Student: The target is a DUF4830 domain-containing protein from Paenibacillus: MYEKYLLEKDLTVVKNMGEEKQYILTRDKLTHLPYMALWGVQNKDVTPYINKEITSKSYIVKNKSLASKLDLRKNDKLKATLLIVDQQIVGGYLLITNTDPAEIPAGLGFSLTGGDIEELSKKDFQTWQQDWISKYKD

The starting minibinder is: NLDLQNLAMQVSQHFDEIEEDDSKLILRRDGREVTIISRGNDVTASGDVSPQLAVFAKRFFKRRGKRFRV

Here is the predicted structure of the unmutated complex.
Amino acid sequence: MYEKYLLEKDLTVVKNMGEEKQYILTRDKLTHLPYMALWGVQNKDVTPYINKEITSKSYIVKNKSLASKLDLRKNDKLKATLLIVDQQIVGGYLLITNTDPAEIPAGLGFSLTGGDIEELSKKDFQTWQQDWISKYKD
Amino acid sequence: NLDLQNLAMQVSQHFDEIEEDDSKLILRRDGREVTIISRGNDVTASGDVSPQLAVFAKRFFKRRGKRFRV
């Protein structure tokens, strides 16, 4: 089921990394890194998921168009993580990871279509962050 | 501190807890902690600083006119 969802988004699964995390999406998490950025690329109102238990499941995926867009290097991999609430996929994101333990890939995550926060929101990050925190902070 | 906030954003995928204020950034994962303190143009990191993070942070602050040391 989850791998079919990824395939429908043109993400070919190479490896199932399994369940990564379970957590409660508190307003505190939602307004701080890293979760602010991971939920920020969902490009939708995340109010329905506040204080819900989130299950994440991760896969190594491939997509030639995204590899080109994101300028992936030889040892870079795409890790897709699905966000699941009550057994329903409600979102997901991509992170660039690397098989070389000497590397530290930098940057925020991307939507499952390869967009970053600024591209999706049409705002610079500082403006987006202020708006996001204002919206979701208690 | 904009530089500390921007650094936190760029490395956030490698940590599961990030605390920041005007002069300090704390990065945590799996019981390991890095503390980065900014005083003027001098930035100092302590704790469990990986070589990869050190190289990245040194370049990051150099491009912003600051000296970085572990």

Tutor: Every structure and outcome here is a computed prediction, and none has been confirmed by experiment.

Student: Does Q5→R, in the binder's first helix, hurt or help binding?

Tutor: It is predicted to hurt. Q5 has no consistent contact with the target, and with arginine the binder cannot be placed reliably, so the contacts offer no explanation. The starting design remains the current lead.

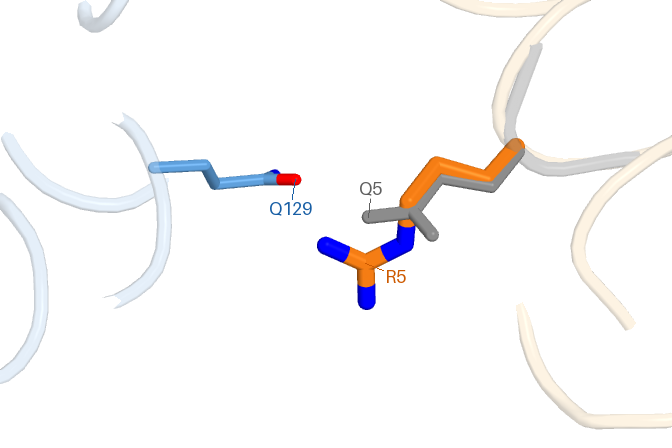
Q5→R laid onto the earlier pose near target Q129, with the old side chain gray, the new one orange and target residues blue. Only one of the repeated predictions is pictured each time, with dashes for its possible hydrogen bonds; the text goes by what most predictions agree on, which may be fewer bonds.

Student: What's the likely effect of Q10→T, in the same helix?

Tutor: Likely a loss in predicted binding. The backbone of Q10 hydrogen-bonds to that of target G107, whereas the threonine candidate has no trustworthy pose. Threonine branches close to the backbone and may unsettle the helix here.

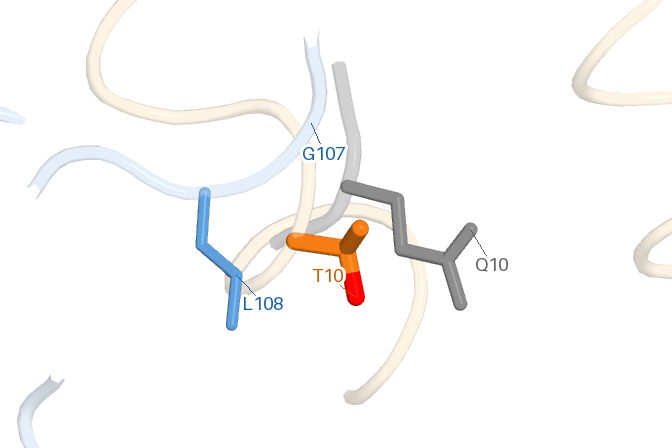
Q10→T beside target G107 and L108.

Student: Should I expect Q10→E to boost binding?

Tutor: Yes, a boost is predicted. Glutamate keeps the backbone bond to target G107. Binder Q13 gains contact with target P105, while binder Q52 leaves target I104. Glutamate has nearly glutamine's shape and suits a helix, though the contacts don't show why it does better. This candidate becomes the current lead.

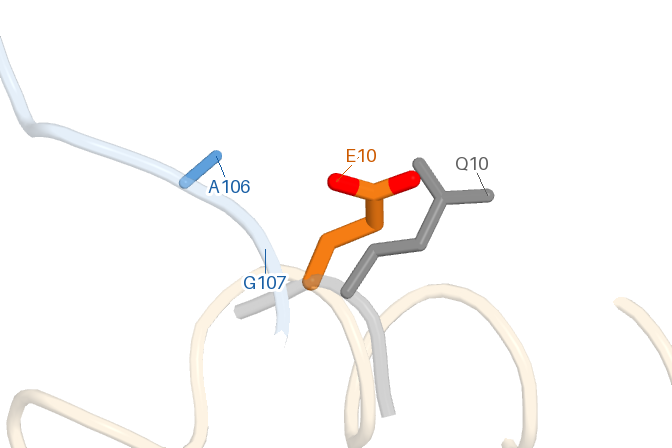
Q10→E beside target A106 and G107.

Student: Does D16→W, in the first strand, help or hurt?

Tutor: It hurts predicted binding badly. D16 only grazes target K21, P34 and Y35, yet with tryptophan no reliable pose emerges. A bulky ring may be hard to accommodate in place of a small, charged group.

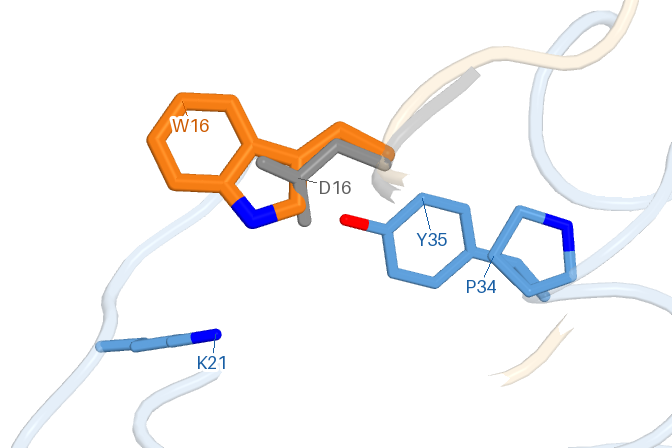
D16→W laid onto the earlier pose near target K21, P34 and Y35.

Student: What is Q13→M, in the first helix, likely to do?

Tutor: A gain in binding is predicted. Glutamine lies against target L95 and P105 and hydrogen-bonds to the G107 backbone. Methionine instead nestles among target A37, L38, Y93, L95 and G109, a largely nonpolar pocket that probably suits its flexible, greasy side chain.

The pose shifts too. Binder M9 trades target L108 for L33, W128 and Q129, binder E10 loses its bond to target G107, and binder H14 leaves target I104. M13 joins E10 in the current lead.

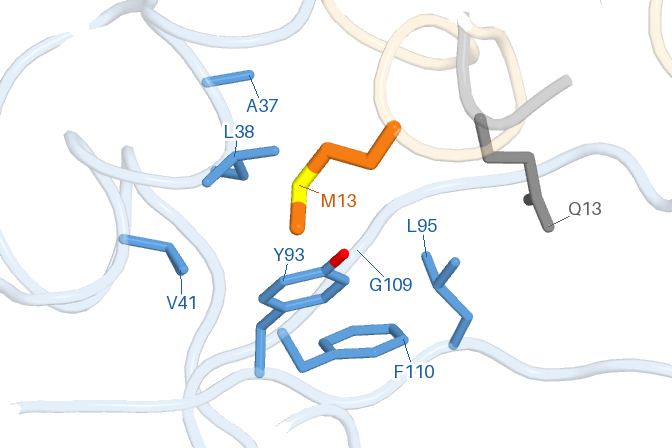
Q13→M among target A37, L38, V41, Y93, L95, G109 and F110.

Student: Would V11→A, also in that helix, strengthen binding?

Tutor: No, expect a steep decline. Valine brushes target A106 and G107, alanine brushes only G107, and binder Q52 loses contact with target P105. That seems too little to explain the drop, so valine's bulk may support the binder's own fold.

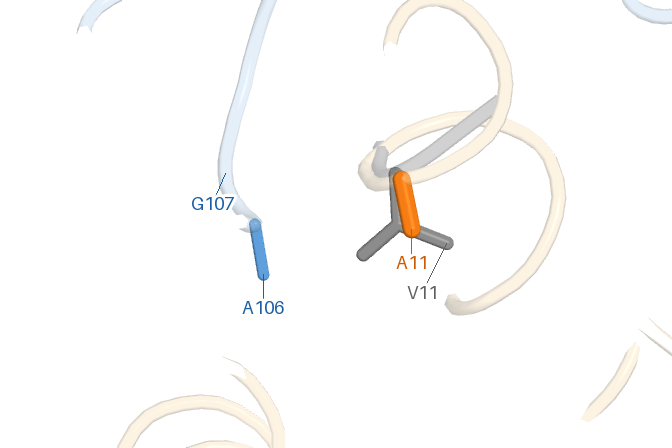
V11→A near target A106 and G107.

Student: Is L53→E, in the second helix, helpful or harmful?

Tutor: Very harmful to predicted binding. Leucine rests against target A106, while glutamate just skims I104. Binder M9 loses target W128 and Q129, and binder E10 loses target F125, although binder D30 gains a salt bridge to target K21. Replacing leucine may disturb how the binder's helices sit together.

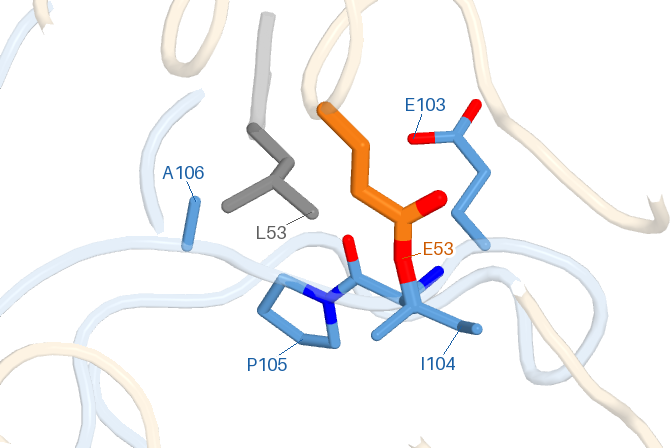
L53→E near target E103, I104, P105 and A106.

Student: What effect should M9→E have, back in the first helix?

Tutor: Weaker binding is expected. Methionine reaches target L33, F125, W128 and Q129, and glutamate retains only F125. Binder E10 and H14 also lose packing, despite new contacts for binder D30 and Q52. This mostly aromatic and aliphatic patch is probably a poor home for a charge.

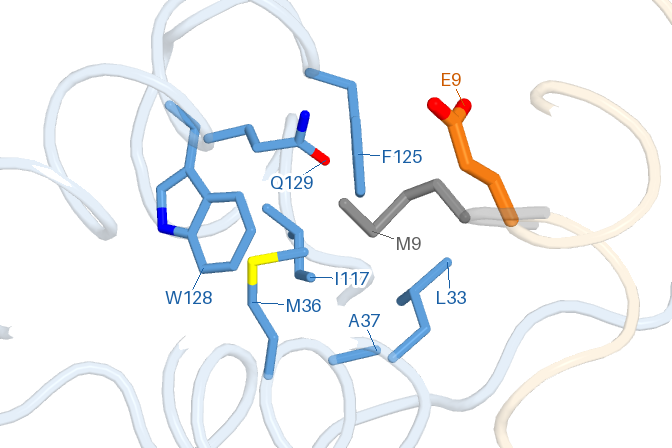
M9→E with target residues including L33, F125, W128 and Q129.

Student: Should I expect tighter binding from D16→N?

Tutor: No, a decline is predicted. In the current lead, D16 now forms a salt bridge with target K21. Asparagine is similar in size but neutral, and merely grazes target P34, which suggests that the negative charge matters.

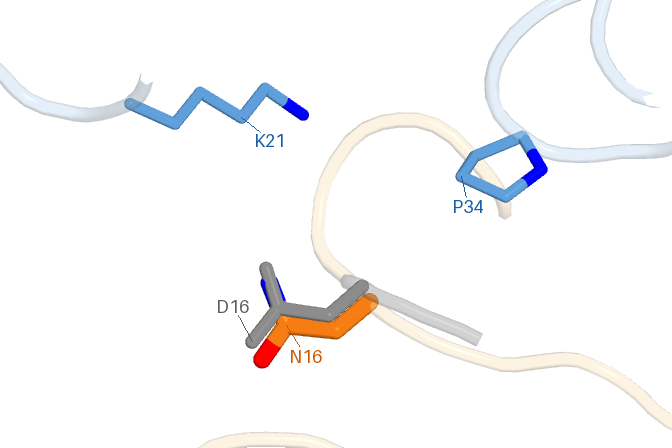
D16→N near target K21 and P34.

Student: Does H14→F, at the end of the first helix, hurt or help?

Tutor: It is predicted to hurt greatly. Histidine fits against target L95, P105 and A106 and hydrogen-bonds to the G107 backbone. Phenylalanine keeps those neighbors, but its ring cannot make that bond, a plausible cause of the loss. Binder M9 and E10 also lose target Q129 and F125, respectively.

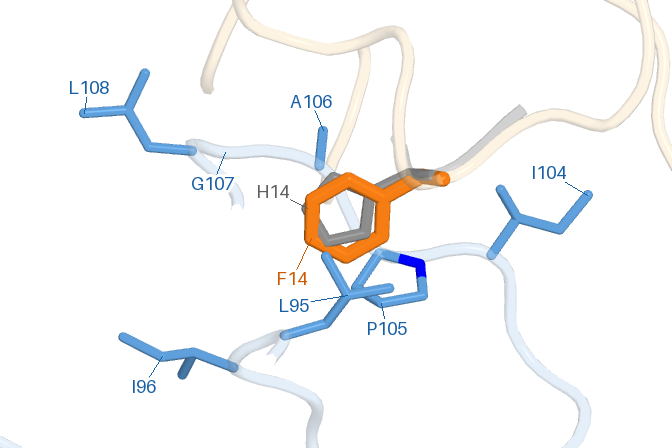
H14→F beside target L95, I96 and the loop from I104 to L108.

Student: What's the likely result of R29→G, in the second strand?

Tutor: A loss in modelled binding. Arginine leans on target I104, though it lies near the similarly charged K79. Glycine makes no lasting contact, and binder M9 and E10 lose packing while binder D16 and D30 gain polar contacts. Lost packing and a floppier strand may outweigh any relief from repulsion.

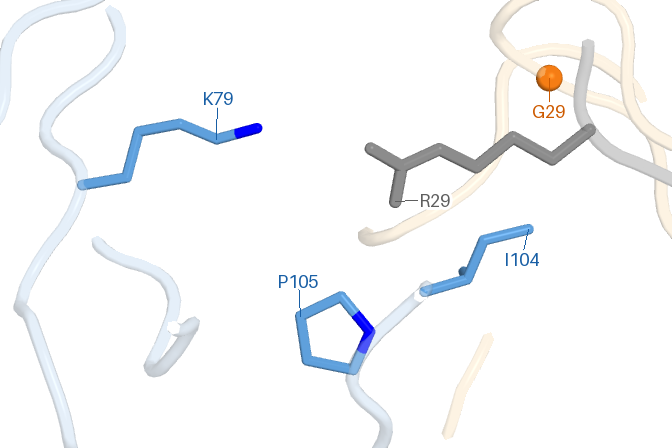
R29→G near target K79, I104 and P105.

Student: Is E10→Y likely to boost binding?

Tutor: No, expect no real change. Both residues touch target L108 and F125 and form a backbone hydrogen bond with L108. Binder R32 moves from target I104 to A102. In this pose, the backbone at binder position 10 seems to matter more than the charge. The current lead keeps E10.

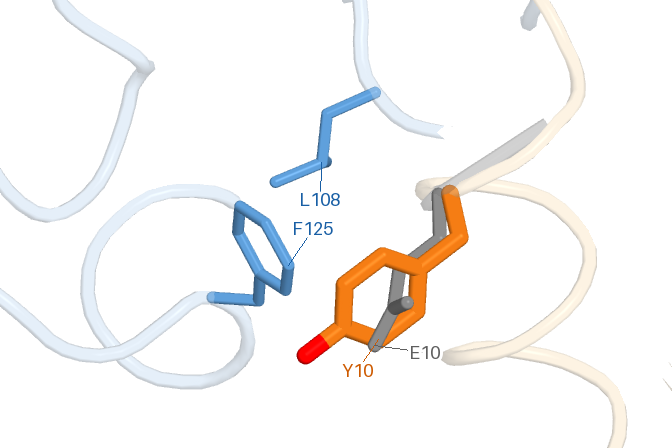
E10→Y beside target L108 and F125.

Student: Would D16→L help or hurt?

Tutor: It would hurt severely, by the prediction. The salt bridge to target K21 gives way to faint contact with K21 and P34, and binder R29 ends up near that lysine's like charge. Leucine offers neither charge nor polarity, which may be why it costs more than asparagine.

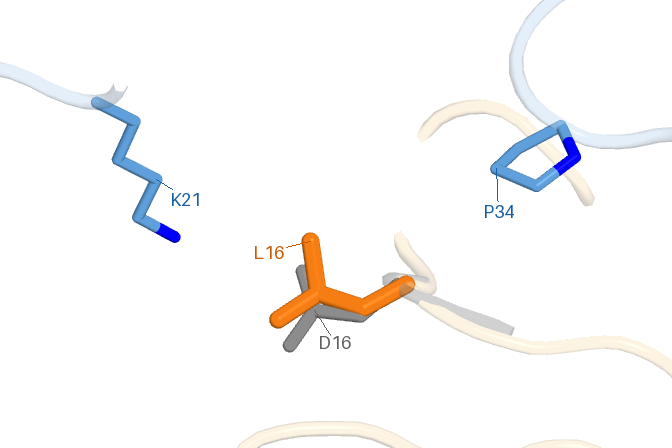
D16→L near target K21 and P34.

Student: What should I expect from F15→Y, in the loop after the first helix?

Tutor: Likely a gain in predicted binding. Either ring lies against target I104, while binder M9 loses target Q129 and binder L53 eases off target A106. Tyrosine adds a hydroxyl that might suit a partly exposed site, but the contacts don't account for the gain. Y15 is carried into the current lead.

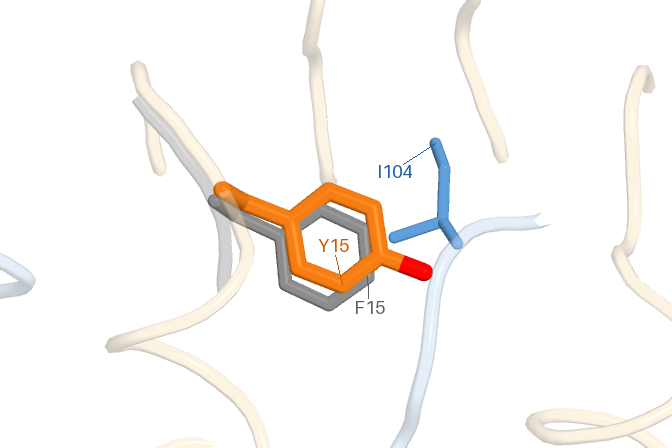
F15→Y beside target I104.

Student: Should Y15→E improve binding?

Tutor: No, expect a large decline. Glutamate gives up target I104 and scarcely reaches P34. Binder R32 loses its hydrogen bond to the target A102 backbone, and binder Q52 loses target P105. An aromatic ring here probably helps seat the binder against that target loop.

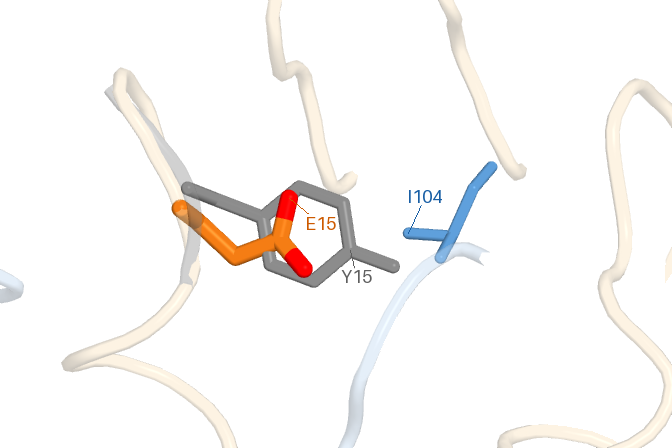
Y15→E beside target I104.

Student: Does H14→M hurt or help binding?

Tutor: It hurts a great deal in the prediction. Methionine touches target I104 and P105, but lacks histidine's contacts with L95 and A106 and its bond to G107. The pose shifts, with binder L2 and N6 leaving target Q126 as binder Q52 and F56 find new loop contacts. As with phenylalanine, nonpolar packing seems unable to replace histidine's hydrogen bond.

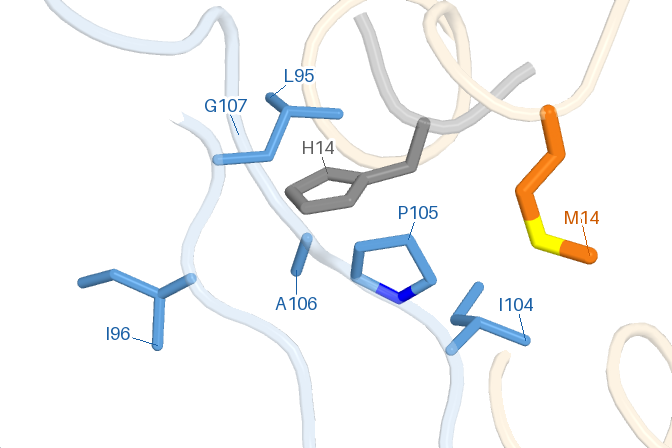
H14→M beside target L95, I96 and the loop from I104 to G107.

Student: What's the likely effect of L2→N, early in the first helix?

Tutor: Likely no real change in predicted binding. Leucine rests on target Q126, and asparagine hydrogen-bonds to it instead, while binder N6 loses its own bond to that residue. The exchange may simply even out, and the current lead keeps L2.

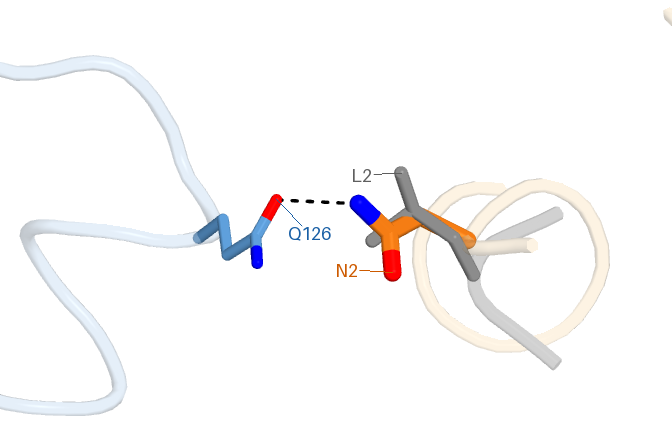
L2→N beside target Q126.

Student: Can I expect a boost from L53→F?

Tutor: No, a sharp decline is predicted. Leucine now only brushes target I104 and A106, and phenylalanine likewise skims E103 and I104. Its neighbors rearrange, however: binder S50 shifts its packing from target I104 to E103, and binder Q52 switches its hydrogen bond from target E103 to N98. Taken with the glutamate result, this suggests that leucine's size and nonpolar character both help position the second helix.

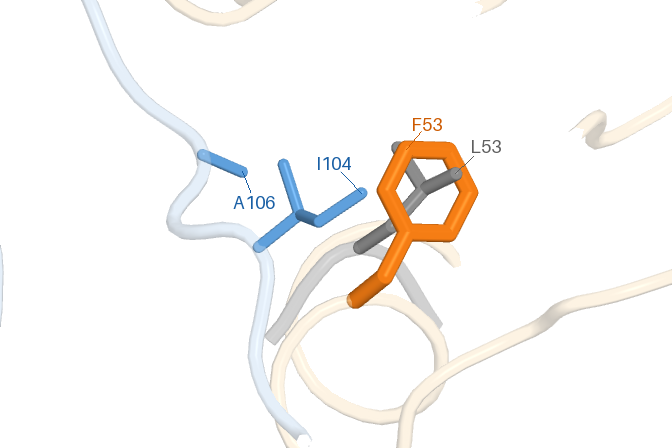
L53→F near target I104 and A106.

Student: Does V11→I help or hurt?

Tutor: Neither, as predicted. Both side chains lightly touch target A106 and G107, and binder M9 regains target Q129. Isoleucine presumably preserves the branched bulk that alanine lacks. The current lead keeps V11.

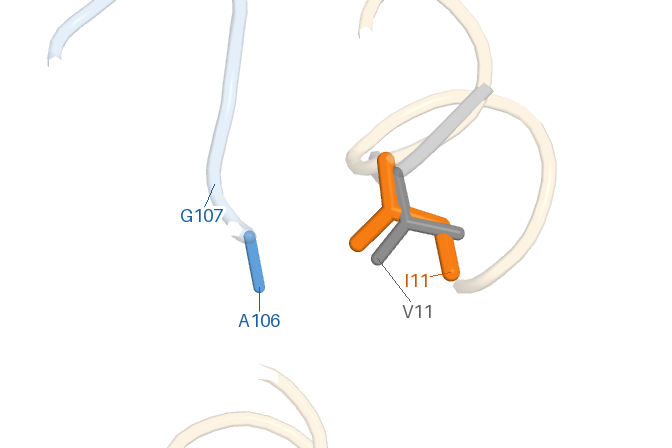
V11→I near target A106 and G107.

Student: Which design comes out best overall?

Tutor: The one carrying Q10→E, Q13→M and F15→Y. Its interface is modelled with confidence, and it is predicted to bind far better than the starting design.

Its sequence is: NLDLQNLAMEVSMHYDEIEEDDSKLILRRDGREVTIISRGNDVTASGDVSPQLAVFAKRFFKRRGKRFRV

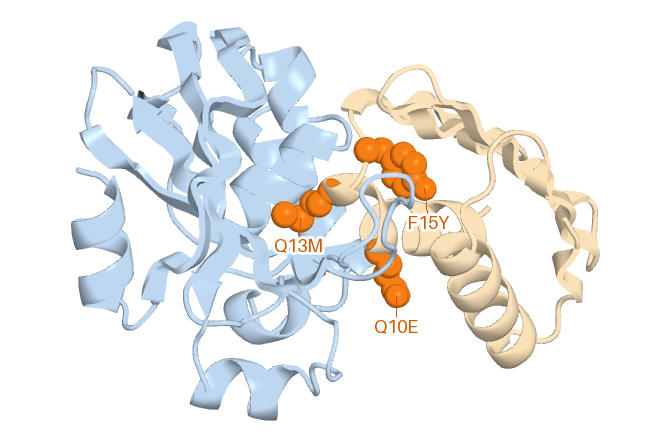
The whole final complex, with the target pale blue, the binder pale orange and the side chains that differ from the start as orange spheres.

Student: What does this target want from a binder?

Tutor: The predictions favor a first helix with nonpolar anchors: M13 in the pocket formed by target A37, L38, Y93, L95 and G109, and M9 against target L33, F125 and W128. They also favor hydrogen bonds to the target's loop backbone, from binder H14 to target G107 and from the backbone of binder position 10 to target L108. Glutamate and tyrosine serve about equally at that position.

Just past the helix, they favor an aromatic ring at binder position 15, preferably tyrosine, against target I104, and aspartate at binder position 16 facing target K21. Binder R29, which also meets target I104, does better than glycine. Valine or isoleucine at binder position 11 and leucine at 53 are favored despite little direct contact, whereas position 2 accepts leucine or asparagine.

On the binder, the predictions argue against glutamate at 9, 15 or 53, nonpolar substitutes for H14 or D16, and even neutral asparagine at 16. They also disfavor shrinking V11 or enlarging L53 and, with less structural explanation, arginine at 5 or threonine at 10.